The starting design is an antibody Fv, a pair of heavy-chain and light-chain variable domains, modelled against a DUF1488 domain-containing protein from Sodalis. Every structure and outcome here is a computed prediction rather than a measurement.

Target: MNQAIHFPDLEQWDAERQSVCFPALVGGMRAECQVSAGWLYSRFSSAAAESHPLALFRQHRLDVEDAMESLIAQGMDIDGRYCLS

Starting design: VH: EVQLLESGGGLVQPGGSLRLSCAASGFNFSTLISSWVRQAPGKGLEWVSSILEILGSTYYADSVKGRFTISRDNSKNTLYLQMNSLRAEDTAVYYCARHILDFSLGGLITVVWGQGTTVTVSS VL: QAVLTQPASLSASPGASASLTCTLRSGINVGGKRIYWYQQKPGSPPQYLLRYRSDSRKQQGSGVPSRFSGSKDASANAGILLISGLQSEDEADYYCMIERSGGLVFGGGTKLTVL

Here is the predicted structure of the unmutated complex.
Amino acid sequence: MNQAIHFPDLEQWDAERQSVCFPALVGGMRAECQVSAGWLYSRFSSAAAESHPLALFRQHRLDVEDAMESLIAQGMDIDGRYCLS
Amino acid sequence: EVQLLESGGGLVQPGGSLRLSCAASGFNFSTLISSWVRQAPGKGLEWVSSILEILGSTYYADSVKGRFTISRDNSKNTLYLQMNSLRAEDTAVYYCARHILDFSLGGLITVVWGQGTTVTVSS
Amino acid sequence: QAVLTQPASLSASPGASASLTCTLRSGINVGGKRIYWYQQKPGSPPQYLLRYRSDSRKQQGSGVPSRFSGSKDASANAGILLISGLQSEDEADYYCMIERSGGLVFGGGTKLTVL
């Protein structure tokens, strides 16, 4: 198992970026992560009835973390920030 | 091996103040979350406060907001809890706990607890 | 309503298994949470046992016997600590915990008696 990556329970909604932003620790180094509202809706909203992006993130956190680990493993950051969009 | 040691507990009157310290020792680790957790006599564990080390943000249980302040001195690898306006219901053993990445274990995440320091608030 | 609910006590025989539950409040999905487990013996600080998010993403504490294991019951919205091959030394209080909103949340604890 990849136990070198930890995602603290520190998600925040960023209205300017329209994204949920959260940190990761990668081998003891801080990384910045974000996942756009669009990405969350495209993957998890079957009805969209009450779906603030932060609520969708919290409900599906494990799937978002898995996708983010893939980006981190491939080194696909933009200026030190890993983005799902 | 990472070890935590609390100090600063004691007997204090209601309305008084105490400052608790928690010194961390050991090598080859990084701290993710630093927390104070208390346990009243015969009761369960109750979270008091945390610092999320990456962001430096602090969080408090409703029962202690405005009275307690968590802080740290990273140069001394020490966590503090300033407790003001103490009440009888604050009587407890106070533990520090840390979520750490232990690099001697391949970056394994673990939780280390101190031995506790006793705070008694009584007139 | 408590965020985490644990039964106050549980008894089991030596050599048997004990299944300790940690039920999350309605509105908090166990599927999105890492569940931490701690053992506490009288007069001692808590000790970290393990954390569990999935079978592929679980982590045993250093020195913790493999007879301690974690799981989740999605239908009950609960984390589970299973202790197999119970020994008298397993008699203790057991706490579950989750990270939430920047803080930690503990269950009320289960006192396990081994008779």

Numbering runs sequentially along each chain, without an antibody scheme. The heavy chain supplies the greasy half of the interface, resting leucines, isoleucines and a phenylalanine against target H6, L10, L25, G27 and R30. The light chain supplies the charged half, with K33, R34, R53 and R57 reaching toward the target's acidic D9, E65, D66 and E69.

Each candidate makes a swap or two in the parent sequence, meaning the best design so far, and replaces it only by ranking higher.

## Candidate 1: light-chain R53A

Light-chain R53, in CDR-L2, forms salt bridges with target E65 and D66, and both leans on target L62 and hydrogen-bonds to its backbone. R53A is expected to leave affinity about intact, and the parent sequence stays.

Alanine keeps only the L62 packing, while heavy-chain L55 and L101 pick up target L25 and A4, respectively. The lost salt bridges may have been worth little more than the cost of pulling their charges out of water.

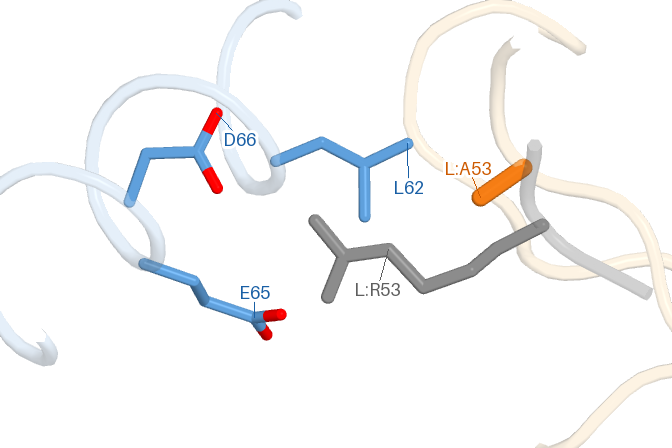
Light-chain R53A beside target L62, E65 and D66, with the old side chain in gray, the new one in orange and target residues in blue. Only one of the repeated predictions is pictured each time, with dashes for its possible hydrogen bonds; a bond that most other predictions lack is treated as absent in the text.

## Candidate 2: heavy-chain H99M

Heavy-chain H99 sits in CDR-H3 with no consistent target contact. According to the structural model, H99M increases binding, so it joins the parent sequence.

Methionine packs against target H6, which heavy-chain L32 lets go, and heavy-chain I109 gains target A4. A flexible, nonpolar side chain probably fits against the H6 ring better than histidine does.

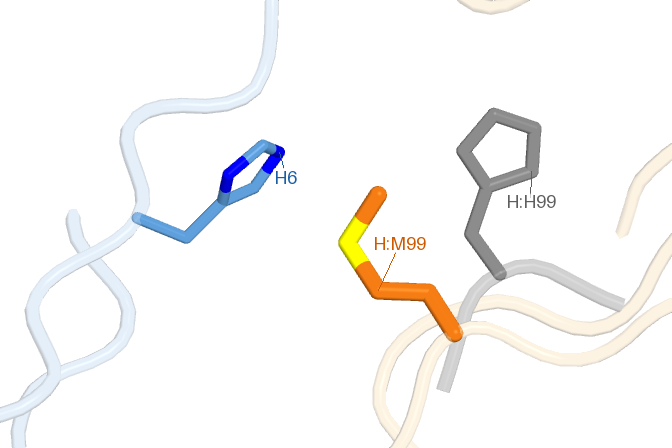
Heavy-chain H99M with target H6.

## Candidate 3: light-chain K33M

Light-chain K33, in CDR-L1, makes a salt bridge with target D9. Benchmarked against the parent sequence, K33M ranks lower for predicted binding and is dropped.

Methionine only grazes target L62. It has roughly lysine's shape without the charge, which points to the missing salt bridge as the cause.

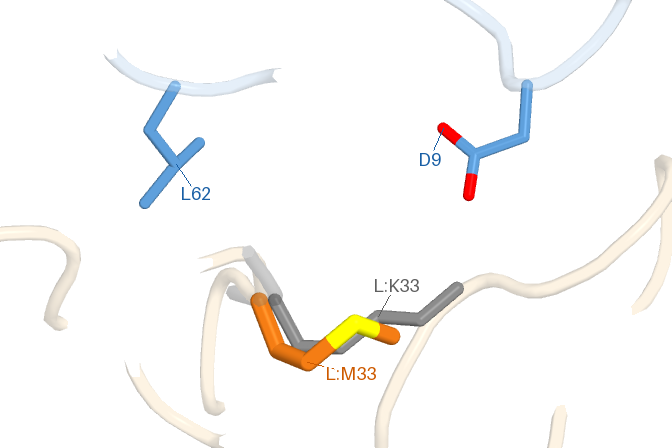
Light-chain K33M with target D9 and L62.

## Candidate 4: light-chain G102I

Light-chain G102, in CDR-L3, shares a backbone-to-backbone hydrogen bond with target D9. G102I is a large predicted loss for binding.

The variant cannot be placed on the target with confidence. Glycine likely lets the two backbones draw close, leaving no room for a branched side chain.

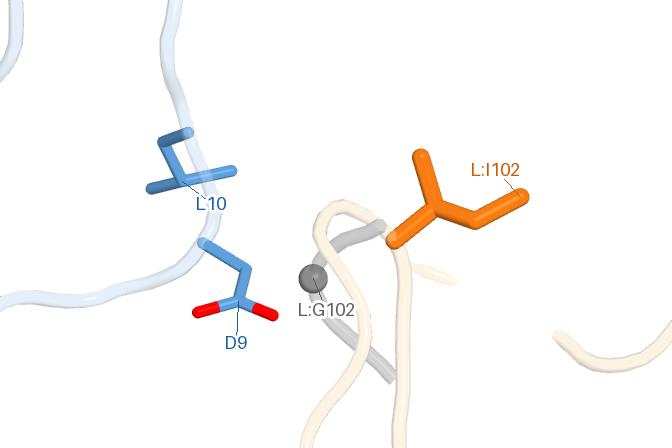
Light-chain G102I laid onto the parent's pose, with target D9 and L10.

## Candidate 5: heavy-chain Y59F

Heavy-chain Y59, in CDR-H2, rests on target L10, and this swap removes only its hydroxyl. Think of Y59F as roughly neutral for predicted binding. The parent sequence keeps tyrosine.

Phenylalanine rests on the same leucine, suggesting that the ring does the work.

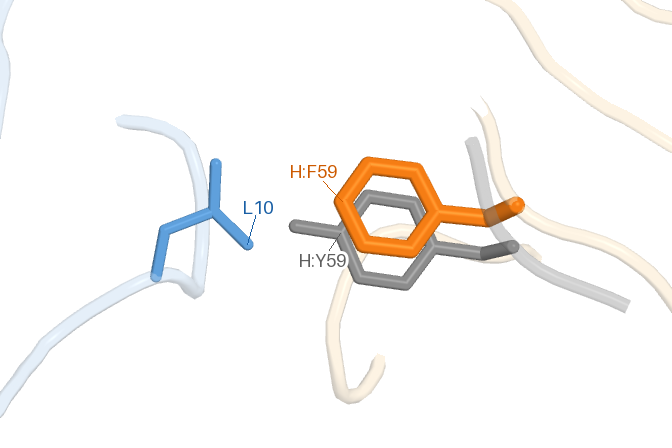
Heavy-chain Y59F with target L10.

## Candidate 6: heavy-chain L55K

Heavy-chain L55, also in CDR-H2, lies against the target's strand residues P23 and R30. L55K is expected to lower affinity sharply and is set aside.

No reliable binding arrangement emerges. A plausible reason is that lysine brings a charge into a nonpolar contact, right beside the like charge of target R30.

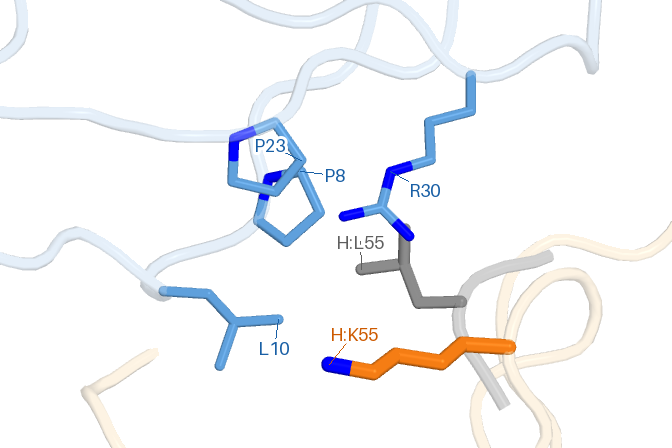
Heavy-chain L55K laid onto the parent's pose, with target P8, L10, P23 and R30.

## Candidate 7: light-chain R53M

Light-chain R53 still touches target L62 and pairs with target E65 and D66. According to the structural model, R53M greatly decreases binding, so arginine stays.

The model settles on no convincing complex. Lost charge alone cannot be the explanation, since alanine is tolerated here. Perhaps a long nonpolar side chain is awkward beside the acidic helix, whereas a short one leaves room for water.

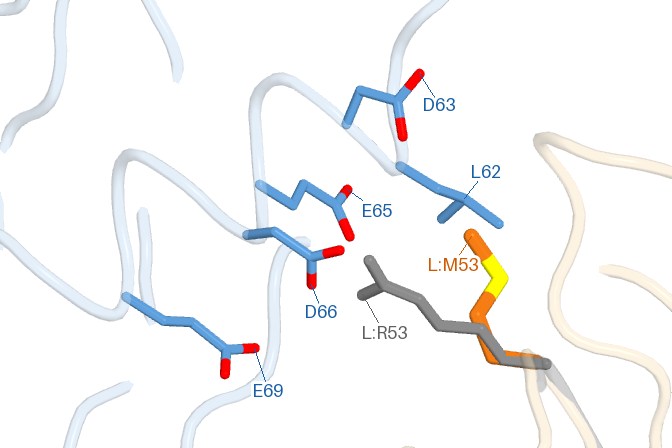
Light-chain R53M laid onto the parent's pose, with target L62, D63, E65, D66 and E69.

## Candidate 8: light-chain K33Y

This swap puts an aromatic ring in place of the light-chain lysine that pairs with target D9. Compared with the parent sequence, K33Y ranks lower for predicted binding and is not kept.

Tyrosine merely brushes target L62, and light-chain R34 also loses a salt bridge to D9. With methionine and tyrosine both falling short, the positive charge looks like the useful feature.

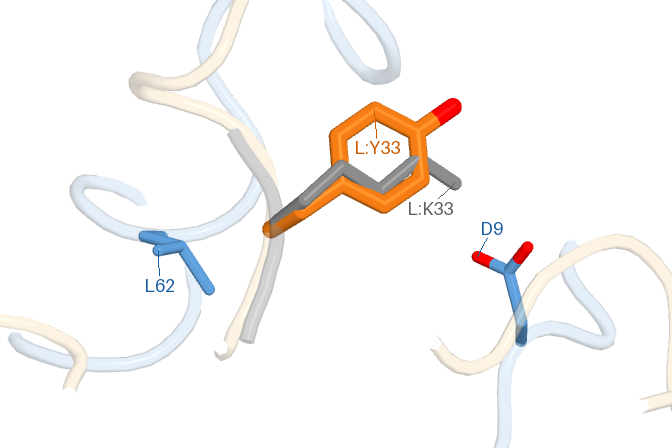
Light-chain K33Y with target D9 and L62.

## Candidate 9: light-chain G31Y + G32M

These neighboring CDR-L1 glycines skim a target helix, light-chain G31 at target L62 and light-chain G32 at target R61 and L62. G31Y + G32M is a major loss for modelled binding, and neither swap is kept.

The pair yields no trustworthy pose. Added bulk probably crowds the helix, though the blame cannot be assigned to either swap alone.

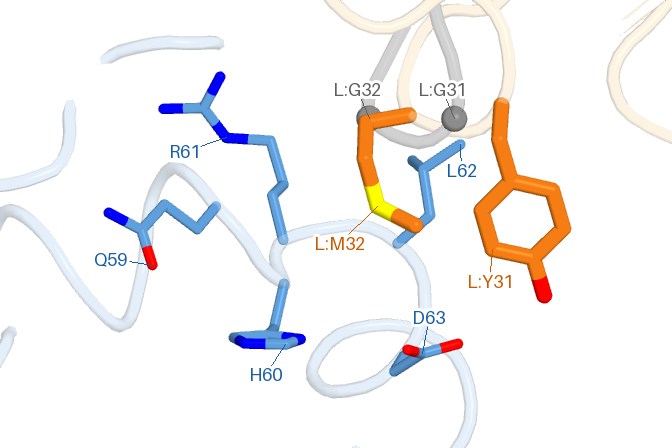
Light-chain G31Y + G32M with target Q59, H60, R61, L62 and D63.

## Candidate 10: light-chain R53A + R57K

Both CDR-L2 arginines face the acidic helix. Light-chain R53 contacts target L62, E65 and D66, while light-chain R57 bridges to target D66 and E69. Think of R53A + R57K as a predicted upgrade to binding. Both swaps enter the parent sequence.

Alanine retains the L62 contact and lysine retains the D66 and E69 bridges, although light-chain R34 loses its bridge to target D9. R53A alone is neutral in the starting design, which hints that the benefit comes from lysine or from the combination. The contacts do not explain it.

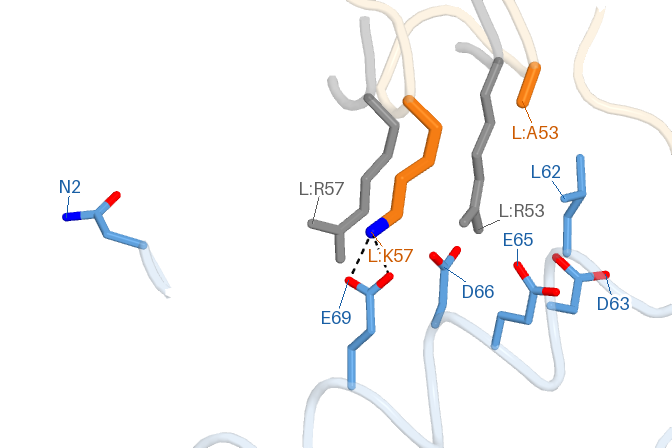
Light-chain R53A + R57K with target N2, L62, D63, E65, D66 and E69.

## Candidate 11: heavy-chain I109V

Heavy-chain I109, in CDR-H3, nestles against target A4. I109V is expected to lower affinity, so isoleucine remains.

Valine, one carbon smaller, makes no lasting contact. Heavy-chain L52, L55 and M99 also lose target P8, L25 and H6, respectively, while heavy-chain L32 regains H6. Isoleucine's extra reach may help seat the whole hydrophobic patch.

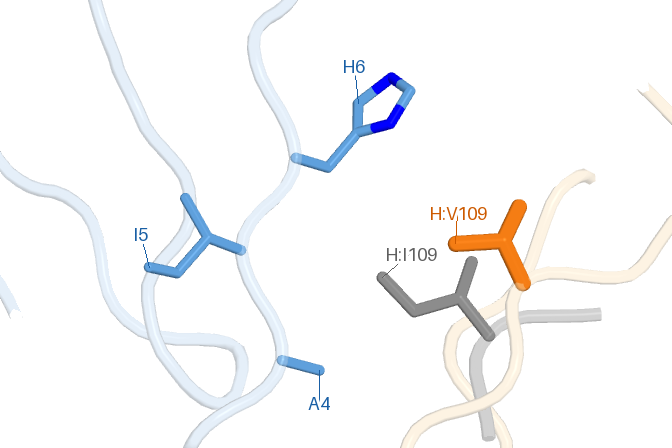
Heavy-chain I109V with target A4, I5 and H6.

## Candidate 12: heavy-chain M99S + light-chain R34K

Heavy-chain M99 lies against target H6. Light-chain R34, in CDR-L1, hydrogen-bonds to the backbone of target F7 and pairs with target E65. According to the structural model, M99S + R34K decreases binding steeply, and both swaps are discarded.

Serine has no stable contact, lysine only brushes target H6, F7 and E65, and heavy-chain L52 loses target L10. Serine is probably too short, and lysine lacks arginine's broad hydrogen-bonding head. Either or both could account for the drop.

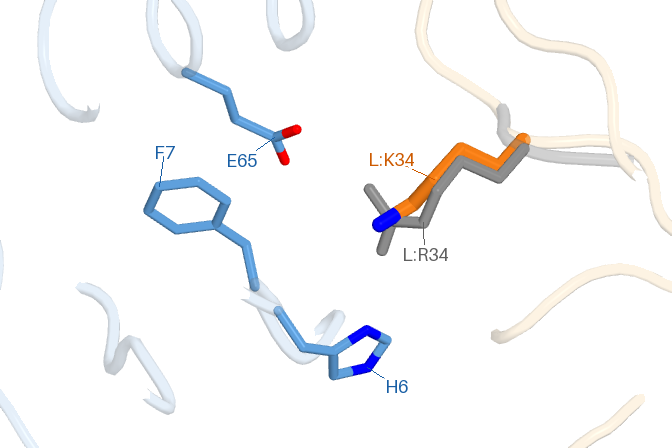
Light-chain R34K with target H6, F7 and E65.

## Candidate 13: heavy-chain L101Y + G107M

In CDR-H3, heavy-chain L101 sits on target G27, and heavy-chain G107 just reaches target A4. Benchmarked against the parent sequence, L101Y + G107M ranks lower for predicted binding and is left behind.

Tyrosine hydrogen-bonds to the backbone of target A4, L25 and G27 and packs against A4 and G27, while methionine meets target M1 and Q3. These added contacts do not explain the decline. Burying polar groups or pinning down the target's chain end might cost more than it returns.

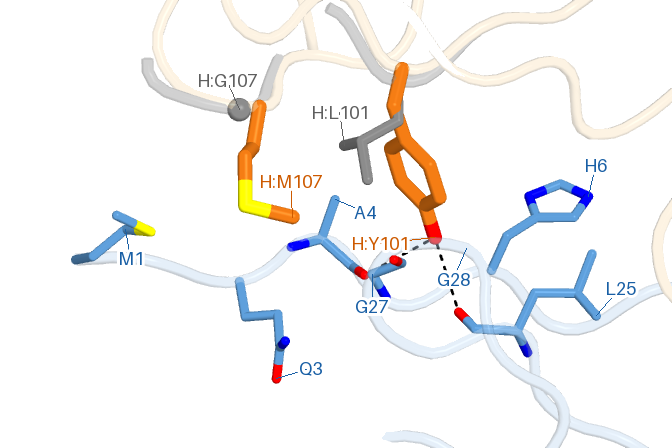
Heavy-chain L101Y + G107M with target M1, Q3, A4, H6, L25, G27 and G28.

## Candidate 14: light-chain E99S

Light-chain E99, in CDR-L3, forms a hydrogen bond with target H6. E99S is a severe predicted loss for binding, so glutamate stays.

The variant has no dependable placement on the target. Serine can form hydrogen bonds too, but this one likely needs glutamate's reach, its charge or both.

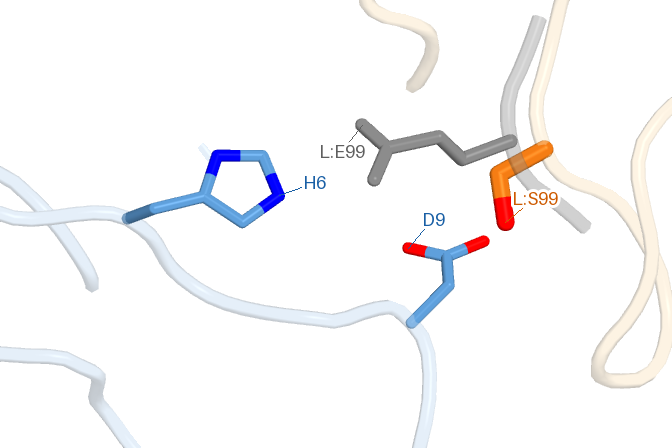
Light-chain E99S laid onto the parent's pose, with target H6 and D9.

## Candidate 15: heavy-chain I54A

Heavy-chain I54, in CDR-H2, presses against target L25, G28, M29 and R30. Think of I54A as an upgrade to modelled binding, one that carries forward.

Alanine makes only glancing contact with target L25, G28 and R30, so no new interaction accounts for the gain. Isoleucine may be too bulky here for the surrounding loop to settle comfortably.

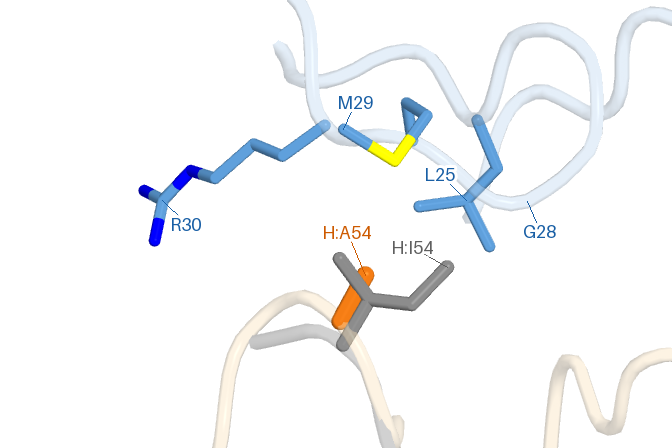
Heavy-chain I54A with target L25, G28, M29 and R30.

## Candidate 16: light-chain E99N

Here asparagine replaces the light-chain glutamate that hydrogen-bonds to target H6. E99N is expected to lower affinity drastically, and the parent sequence is unchanged.

The model finds no secure pose. Like serine, asparagine is polar but shorter than glutamate and uncharged, reinforcing the idea that polarity alone is not enough.

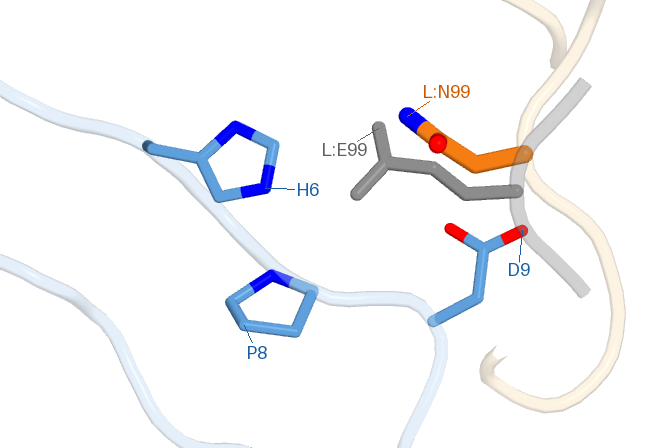
Light-chain E99N with target H6, P8 and D9.

## Candidate 17: light-chain G32A

Light-chain G32 lightly touches target R58, R61 and L62, and this swap adds a single methyl group. According to the structural model, G32A increases binding, and it becomes part of the parent sequence.

Alanine skims the target from R58 through L62. Light-chain N29 gains a hydrogen bond to the backbone of target Q59, and the backbone of light-chain S101 gains one to target D9, while light-chain A53 loses target L62. The methyl may steady CDR-L1 without the crowding suspected for G31Y + G32M.

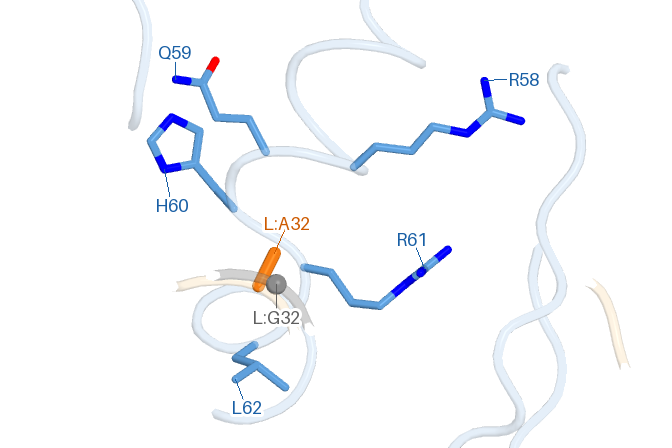
Light-chain G32A with target R58, Q59, H60, R61 and L62.

## Candidate 18: light-chain A32L + E99T

Light-chain A32 lies lightly along target R58 through L62, and light-chain E99 holds its hydrogen bond to target H6. Set against the parent sequence, A32L + E99T ranks far lower for predicted binding and is dropped.

No credible complex results. Leucine may crowd the helix, but the other replacements of E99 suggest that threonine alone could do this much damage, so the effects cannot be separated.

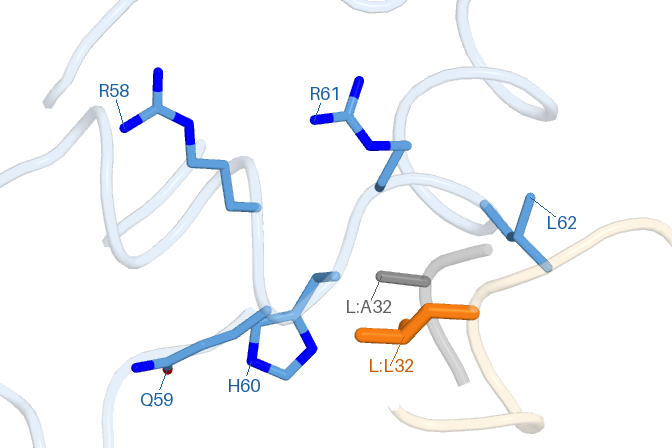
Light-chain A32L with target R58, Q59, H60, R61 and L62.

## The best design and what the target wants

The top-ranked design is candidate 17, which carries heavy-chain I54A + H99M and light-chain G32A + R53A + R57K. Its predicted binding ranks far above that of the starting design, and its interface is modelled with confidence.

Final design: VH: EVQLLESGGGLVQPGGSLRLSCAASGFNFSTLISSWVRQAPGKGLEWVSSILEALGSTYYADSVKGRFTISRDNSKNTLYLQMNSLRAEDTAVYYCARMILDFSLGGLITVVWGQGTTVTVSS VL: QAVLTQPASLSASPGASASLTCTLRSGINVGAKRIYWYQQKPGSPPQYLLRYASDSKKQQGSGVPSRFSGSKDASANAGILLISGLQSEDEADYYCMIERSGGLVFGGGTKLTVL

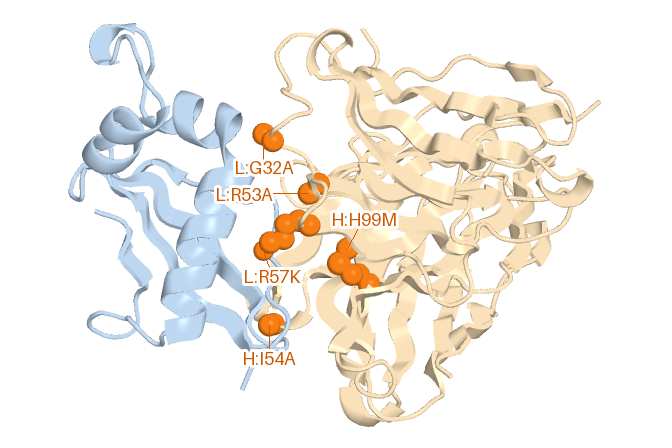
The whole final complex, with the target in pale blue, the binder in pale orange and side chains that differ from the start as orange spheres.

On the heavy chain, the predictions favor a nonpolar surface over the target's early loop and nearby strands. Heavy-chain M99 covers target H6, I109 reaches target A4, and L55 lies on target P23 and R30. Heavy-chain L32, L52 and L101 complete the patch, and either tyrosine or phenylalanine at heavy-chain 59 suits target L10.

On the light chain, they favor specific polar partners: K33 for target D9, R34 for the target's F7 backbone and E65, K57 for target D66 and E69, and E99 for target H6. They also favor small residues at several close approaches, with glycine at light-chain 102 and alanine at light-chain 32, heavy-chain 54 and, alongside K57, light-chain 53.

The predictions argue against removing the charge at light-chain 33 or 99, putting lysine at heavy-chain 55 or methionine at light-chain 53, shortening heavy-chain I109, and adding large side chains where the light-chain loops run close to the target. Extra contacts alone do not promise better predicted binding here, where the size and charge of each side chain appear to matter more.